Fitting a nanobody to a bacterial FeoA-like protein

How can one binder cover exposed methionines while also satisfying the lysines and arginines around them? Methionine favors nonpolar company, whereas charged groups are costly to bury without a partner. This site on a bacterial ferrous iron transporter FeoA-like domain-containing protein presents both.

Target sequence: MMPLTMAKAGETVTVRKISGKDDVRQHLAELGFVVDSAVTVVSEIGGNLIVQVKDSRIALDKTMANRIMI

Starting nanobody: QVQLVESGGGLVQPGGSLRLSCAASGFISSSSTMNWVRQPPGKGLEWVSGIILEDNSPTYADSVEGRFTIIRDNDKKMVYLQMTSLKTEDTAVYYCAKDLSYRDLEELRRAILSSEGQGTQVTVSS

Backbone model:
């Protein structure tokens, strides 16, 4: 288990856990980040990520990406 | 540029405790995350724990959750890893890092292979 920021660009990974307070976890869930979701890392700059979740591309800053365990 | 120095490793028996320290030489933004990673003998790097500095939210690998606690003391520019209920499987060199990405892990791995990485050795043995 590790944070999403440690995934390689181009990799597809599976969400195992979301950490944080209820409002943050709810926000991430509304974007599609739930347990067992497939996430593809499209690009990375300094821990900030562009990812693909289902049919959406989502920009995550490093703080939010570090809450998503894979 | 922030320099990070690990310390506090040692030899302990199974069930024992240790507290690792990570001293930062300068300012670390609240938007950053501080991490502990480890390299067990003959294995690759393994992420252990992180703390998101924005709200001091800790994160843990499954293998250490409930046994290890990551602690931040911003006034002293220190991050600690309090380890309890240590197992032989916890034997590794431990490293701290700021804002660890995939690319940063590759650089750390290379530094270890060239004997440039310092880290702090934890050995759990009866």

Every structure and binding outcome here is predicted by computer rather than measured. Each mutant is made from the template, meaning the best design so far. Replaced residues belong to the binder, and the partners they touch belong to the target. Numbering is sequential along each chain, not an antibody scheme.

1. Q: Ser31 hydrogen-bonds through its backbone to target Thr63, and Ser57 bonds to target Arg67. What does Ser31→Asn + Ser57→Thr do? A: The modelled interface improves, and this becomes the template. Thr57 keeps its bond and also rests against target Ser19. That packing may outweigh the backbone bonds lost at binder positions 31 and 100.

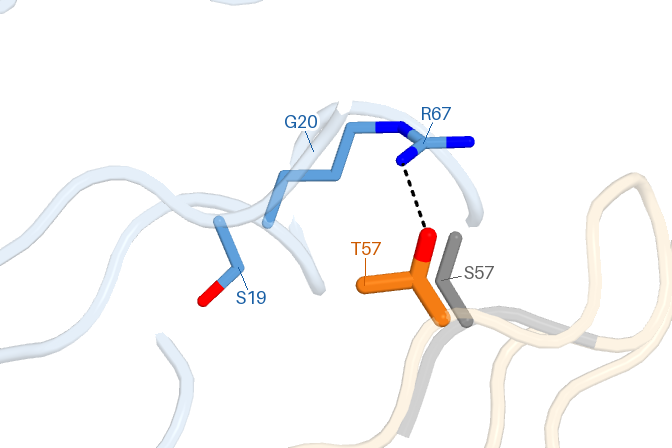
Ser57→Thr near target Ser19, Gly20 and Arg67, with the old side chain gray, the new orange and target residues blue. The close-ups each come from a single predicted structure, whose polar contacts are dashed; a bond that most other predictions lack is treated as absent in the text.

2. Q: Glu54 forms a salt bridge with target Arg67, while Tyr102 bonds backbone to backbone with target Thr5 and touches Ala7 and Lys8. How does Glu54→Gln + Tyr102→Glu fare? A: It scores far below the template. Gln54 meets target Thr63, and Glu102 retains only Lys8. Losing the bridge, the backbone bond and binder Thr33's bond to target Asn66 suggests a disturbed fit, attributable to neither replacement alone.

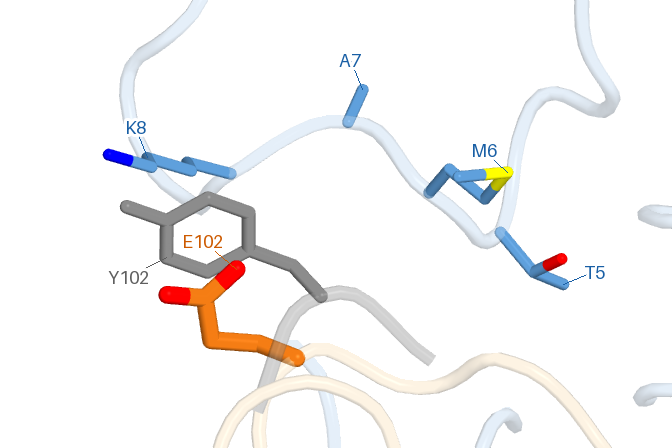
Tyr102→Glu beside target Thr5 through Lys8.

3. Q: What follows from Asp55→Ile + Leu100→Val + Ser101→Ile? Asp55 pairs with target Arg67, Leu100 lies against Met6, and Ser101 grazes Thr5, Met6 and Glu44. A: Predicted affinity decreases sharply. Val100 keeps Met6 and Ile101 gains packing, but Ile55 cannot complement Arg67's charge, and binder Thr57 stops bonding to it. The arginine is probably left short of polar partners.

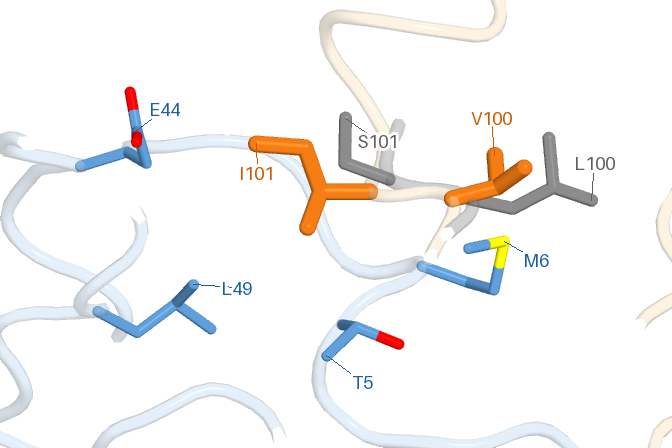
Leu100→Val + Ser101→Ile near target Thr5, Met6 and Glu44.

4. Q: Ser32 and Ser101 only brush the target, while Thr33 hydrogen-bonds to its Asn66. What about Ser32→Ala + Thr33→Val + Ser101→Thr? A: Predicted affinity is higher, and all three carry forward. Val33 contacts Asn66 without that bond, Thr101 settles against target Glu44, and binder Leu100 regains its backbone bond to target Thr5. Closer packing plausibly explains the gain.

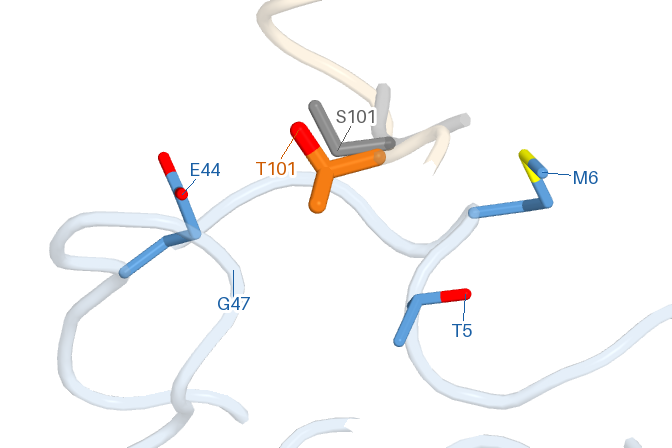
Ser101→Thr near target Thr5, Met6 and Glu44.

5. Q: Ala32 skims target Lys62, and Thr59 rests on target Met69. How does Ala32→Gln + Thr59→Phe compare? A: The modelled interface deteriorates greatly. Phe59 adds contacts with target Pro3 and Asn66, but binder Thr57 leaves target Ser19. The ring may displace its neighbors, although Gln32 could also contribute.

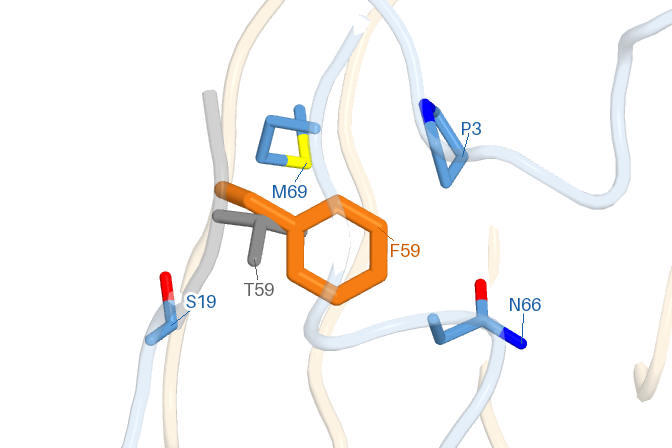
Thr59→Phe among target Pro3, Ser19, Asn66 and Met69.

6. Q: What does Asn31→Asp + Thr59→Arg + Asp99→Tyr + Leu100→Trp do? Asn31 grazes target Lys62 and Thr63, Thr59 touches Met69, Asp99 forms a salt bridge with Lys62, and Leu100 holds Thr5 and Met6. A: This mutant is far inferior by the score. No reliable binding arrangement emerges, so contacts cannot explain the result.

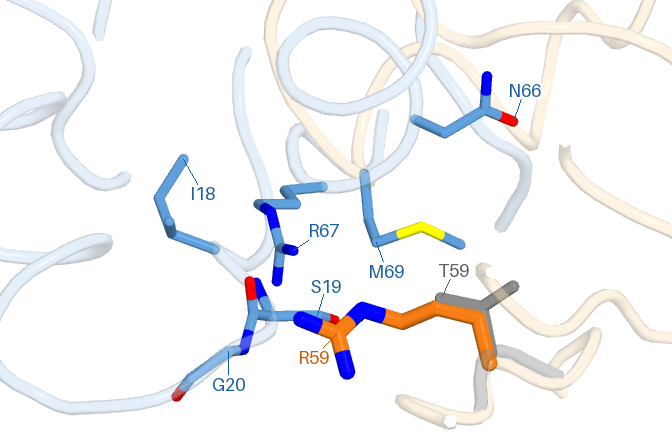
Thr59→Arg laid onto the template's pose, near target Ser19, Asn66, Arg67 and Met69.

7. Q: Glu54 pairs with target Arg67, and Tyr102 runs along target Thr5 through Lys8. What comes of Glu54→Leu + Tyr102→Glu? A: Predicted affinity is essentially unchanged, and the template stays. Leu54 touches target Thr63, while Glu102 preserves the packing and the backbone bond to Thr5. Apparently neither this salt bridge nor the aromatic ring is essential.

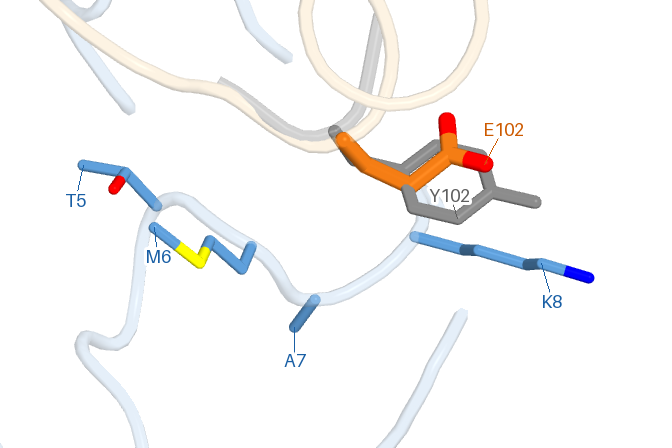
Tyr102→Glu alongside target Thr5, Met6, Ala7 and Lys8.

8. Q: Asp99 pairs with target Lys62, and Arg103 just reaches target Glu44. How does Asp99→Gln + Arg103→Met fare? A: Predicted affinity is much lower. Gln99 bonds to target Thr5, Met103 makes only faint contact, and binder Leu100 and Thr101 lose their former partners. Removing the charge pair probably lets the loop shift.

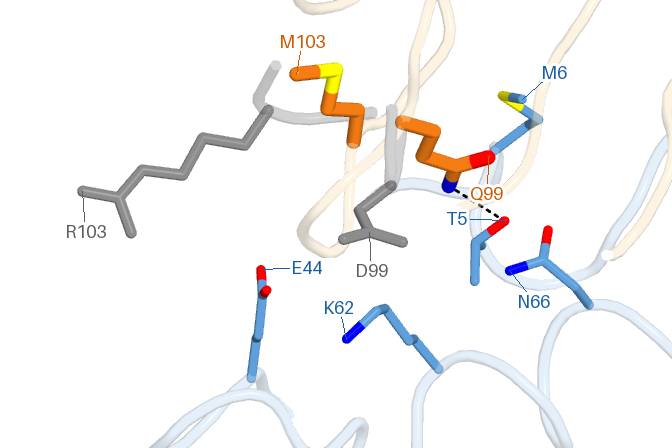
Asp99→Gln + Arg103→Met near target Thr5, Glu44 and Lys62.

9. Q: Val33 touches target Asn66, Glu54 pairs with Arg67, Thr57 contacts Ser19 and Arg67, and Thr101 meets Glu44. What of Val33→Thr + Glu54→Asp + Thr57→Ser + Thr101→Ser? A: It scores below the template. Thr33 recovers its hydrogen bond and Asp54 keeps the bridge, but the serines give up packing against Ser19 and Glu44. The threonine methyl groups seem useful.

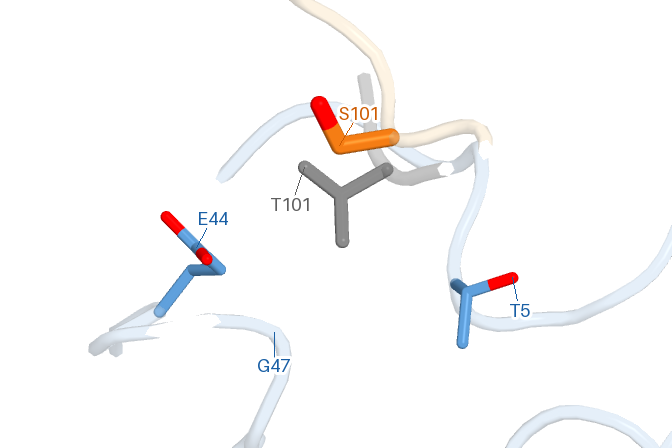
Thr101→Ser near target Thr5, Glu44 and Gly47.

10. Q: What happens with Thr57→Glu + Asp99→Ile + Tyr102→Thr + Arg103→His? Thr57 contacts target Ser19 and Arg67, Asp99 pairs with Lys62, Tyr102 follows Thr5 through Lys8, and Arg103 brushes Glu44. A: The modelled interface deteriorates severely. Ile99 moves to target Met6 and Thr102 to Glu44. The replaced residues' polar links to Arg67, Lys62 and Thr5 vanish, likely costing more than the new contacts repay.

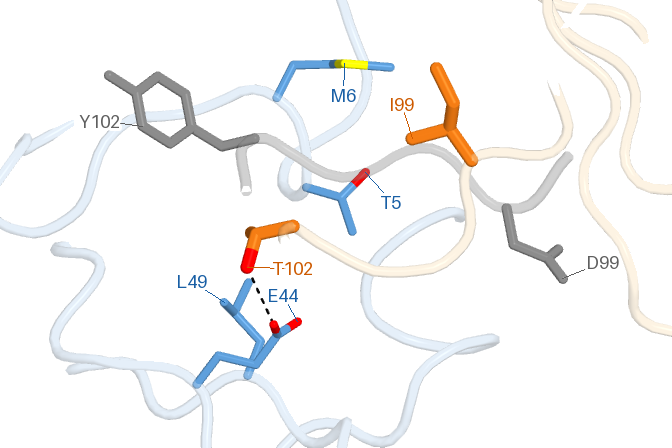
Asp99→Ile + Tyr102→Thr near target Thr5, Met6 and Glu44, with the template laid onto the new pose.

11. Q: Asp55 pairs with target Arg67, Thr59 touches Met69, and Tyr102 bonds to Thr5's backbone. How does Asp55→Glu + Thr59→Ser + Tyr102→Phe compare? A: Predicted affinity decreases steeply. Glu55 keeps its bridge but approaches negatively charged target Asp22, Ser59 trades Met69 for target Ser19, and Phe102 loses the backbone bond. Together, these conservative replacements appear to reposition the binder.

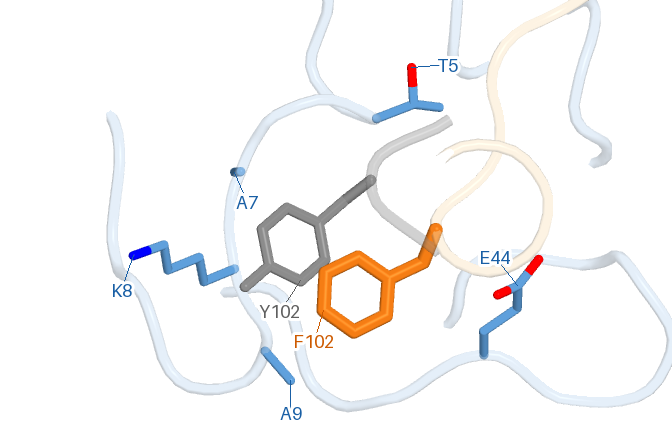
Tyr102→Phe near target Thr5, Lys8 and Glu44, with the template laid onto the new pose.

12. Q: Asn31 and Ala32 lightly touch target Lys62, while Leu100 holds target Thr5 and Met6. What does Asn31→His + Ala32→Val + Leu100→Tyr do? A: By the score, it is inferior. His31 lies against target Asp61 and Thr63, but Tyr100 lacks the backbone bond to Thr5, and binder Glu54 loses its bridge. Both losses are tolerated in earlier mutants, so the cause is unclear.

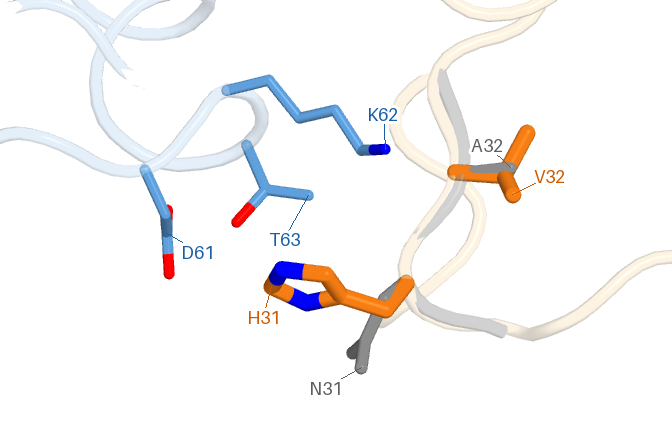
Asn31→His + Ala32→Val beside target Asp61, Lys62 and Thr63.

13. Q: Asn31 skims target Lys62 and Thr63, and Leu113 has no consistent partner. What about Asn31→Lys + Leu113→Ala? A: It scores about level with the template, which stays. Lys31 hardly engages the target and Ala113 makes no lasting contact, suggesting both are peripheral. Binder Glu54's bridge disappears without evident cost.

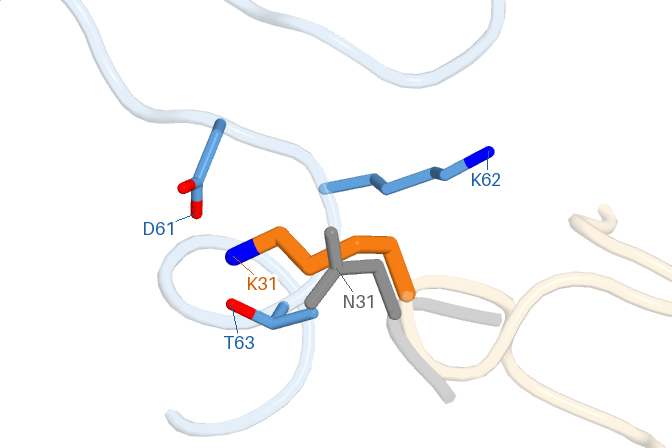
Asn31→Lys beside target Asp61, Lys62 and Thr63.

14. Q: How does Ala32→Glu + Thr59→Leu + Asp99→Tyr + Thr101→Tyr fare? Ala32 grazes target Lys62, Asp99 pairs with it, Thr59 touches Met69, and Thr101 meets Glu44. A: Predicted affinity is far lower. Glu32 takes over the Lys62 bridge, and the other three add packing. Perhaps a relocated charge cannot substitute for Asp99, or the added bulk fits poorly.

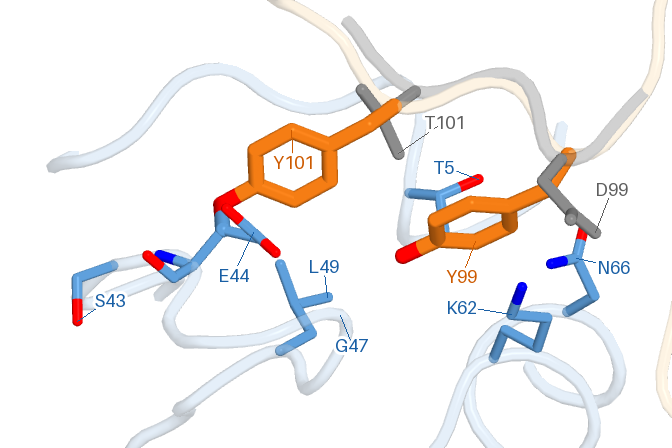
Asp99→Tyr + Thr101→Tyr near target Thr5, Glu44, Leu49 and Lys62.

15. Q: Glu54 pairs with target Arg67, Tyr102 follows target Thr5 through Lys8, and Asp104 and Glu107 lack regular partners. What comes of Glu54→Leu + Tyr102→Glu + Asp104→Glu + Glu107→Lys? A: Predicted affinity increases, and all four enter the template. Glu102 keeps its position's contacts, and binder Arg103 gains a bond to target Glu44's backbone. Comparison with mutant 7 points to Glu104 and Lys107 as a pair. Neither steadily touches the target, so they may act by shaping the loop.

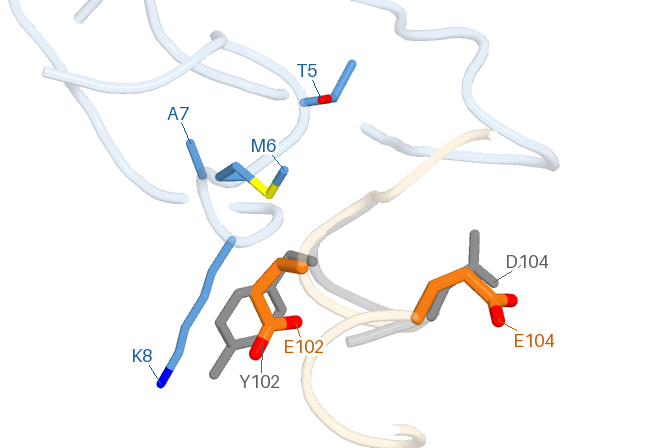
Tyr102→Glu + Asp104→Glu with target Thr5 through Lys8.

16. Q: Thr59 rests on target Met69, and Asp99 pairs with target Lys62. What does Thr59→Gln + Asp99→Gly do? A: The mutant scores far below the template. Gln59 bonds to target Asn66, Gly99 has no stable partner, and binder Thr57 releases target Ser19 and Arg67. The new bonds probably cannot offset these losses.

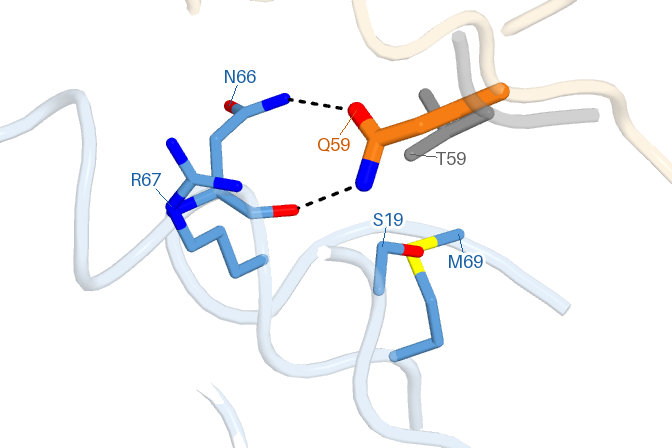
Thr59→Gln among target Ser19, Asn66, Arg67 and Met69.

17. Q: Ala32 brushes target Lys62, Asp99 pairs with it, and Glu102 follows target Thr5 through Lys8. What about Ala32→Leu + Asp99→Gly + Glu102→Gln? A: The modelled interface deteriorates sharply. Gly99 bonds to Thr5 and Gln102 to target Met6, but the Lys62 bridge, position 102's backbone bond and binder Thr57's bond to target Arg67 disappear. Losing Asp99 is again a likely contributor.

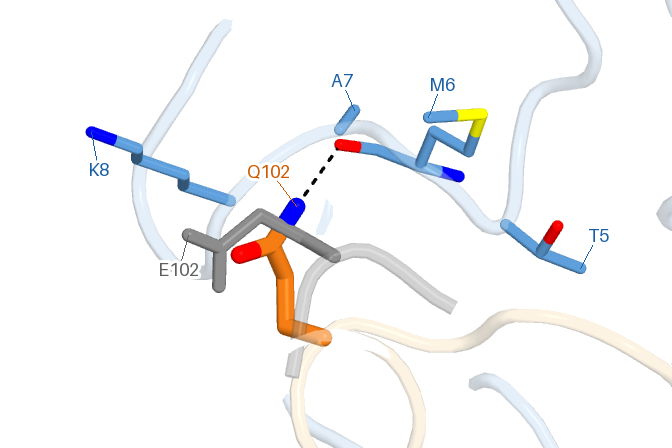
Glu102→Gln beside target Thr5 through Lys8.

The best design is mutant 15, which also carries the replacements from mutants 1 and 4. Its interface is confidently modelled, and its predicted affinity is far higher than the starting nanobody's.

Final sequence: QVQLVESGGGLVQPGGSLRLSCAASGFISSNAVMNWVRQPPGKGLEWVSGIILLDNTPTYADSVEGRFTIIRDNDKKMVYLQMTSLKTEDTAVYYCAKDLTERELEKLRRAILSSEGQGTQVTVSS

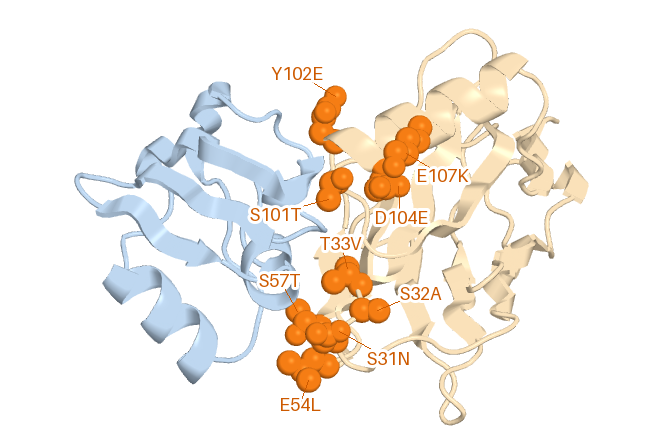
The final complex, with the target pale blue, the binder pale orange and side chains that differ from the start as orange spheres.

What does this target want? The predictions favor a nonpolar cover for its methionines: binder Trp47 over target Met1, Met2, Pro3, Met6 and Met69, assisted by binder Leu100 and compact Thr59. Binder Val33 and Ile52 add aliphatic packing around target Asn66. Acidic side chains meet the surrounding positive charges, with binder Asp99, Asp55, Asp62 and Glu65 pairing with target Lys62, Arg67, Arg16 and Lys17, respectively.

The models also favor threonines at binder positions 57 and 101, and binder Arg103 forming both a hydrogen bond and a salt bridge with target Glu44. At binder position 102, either tyrosine or glutamate can serve, provided the backbone bond to target Thr5 survives.

The predictions argue against replacing binder Asp99, Asp55 or Thr59. Every mutant that does so scores far lower, although each carries other replacements too. They likewise disfavor enlarging binder Ala32, with the same caveat, and gaining bulk or new contacts at the expense of these anchors.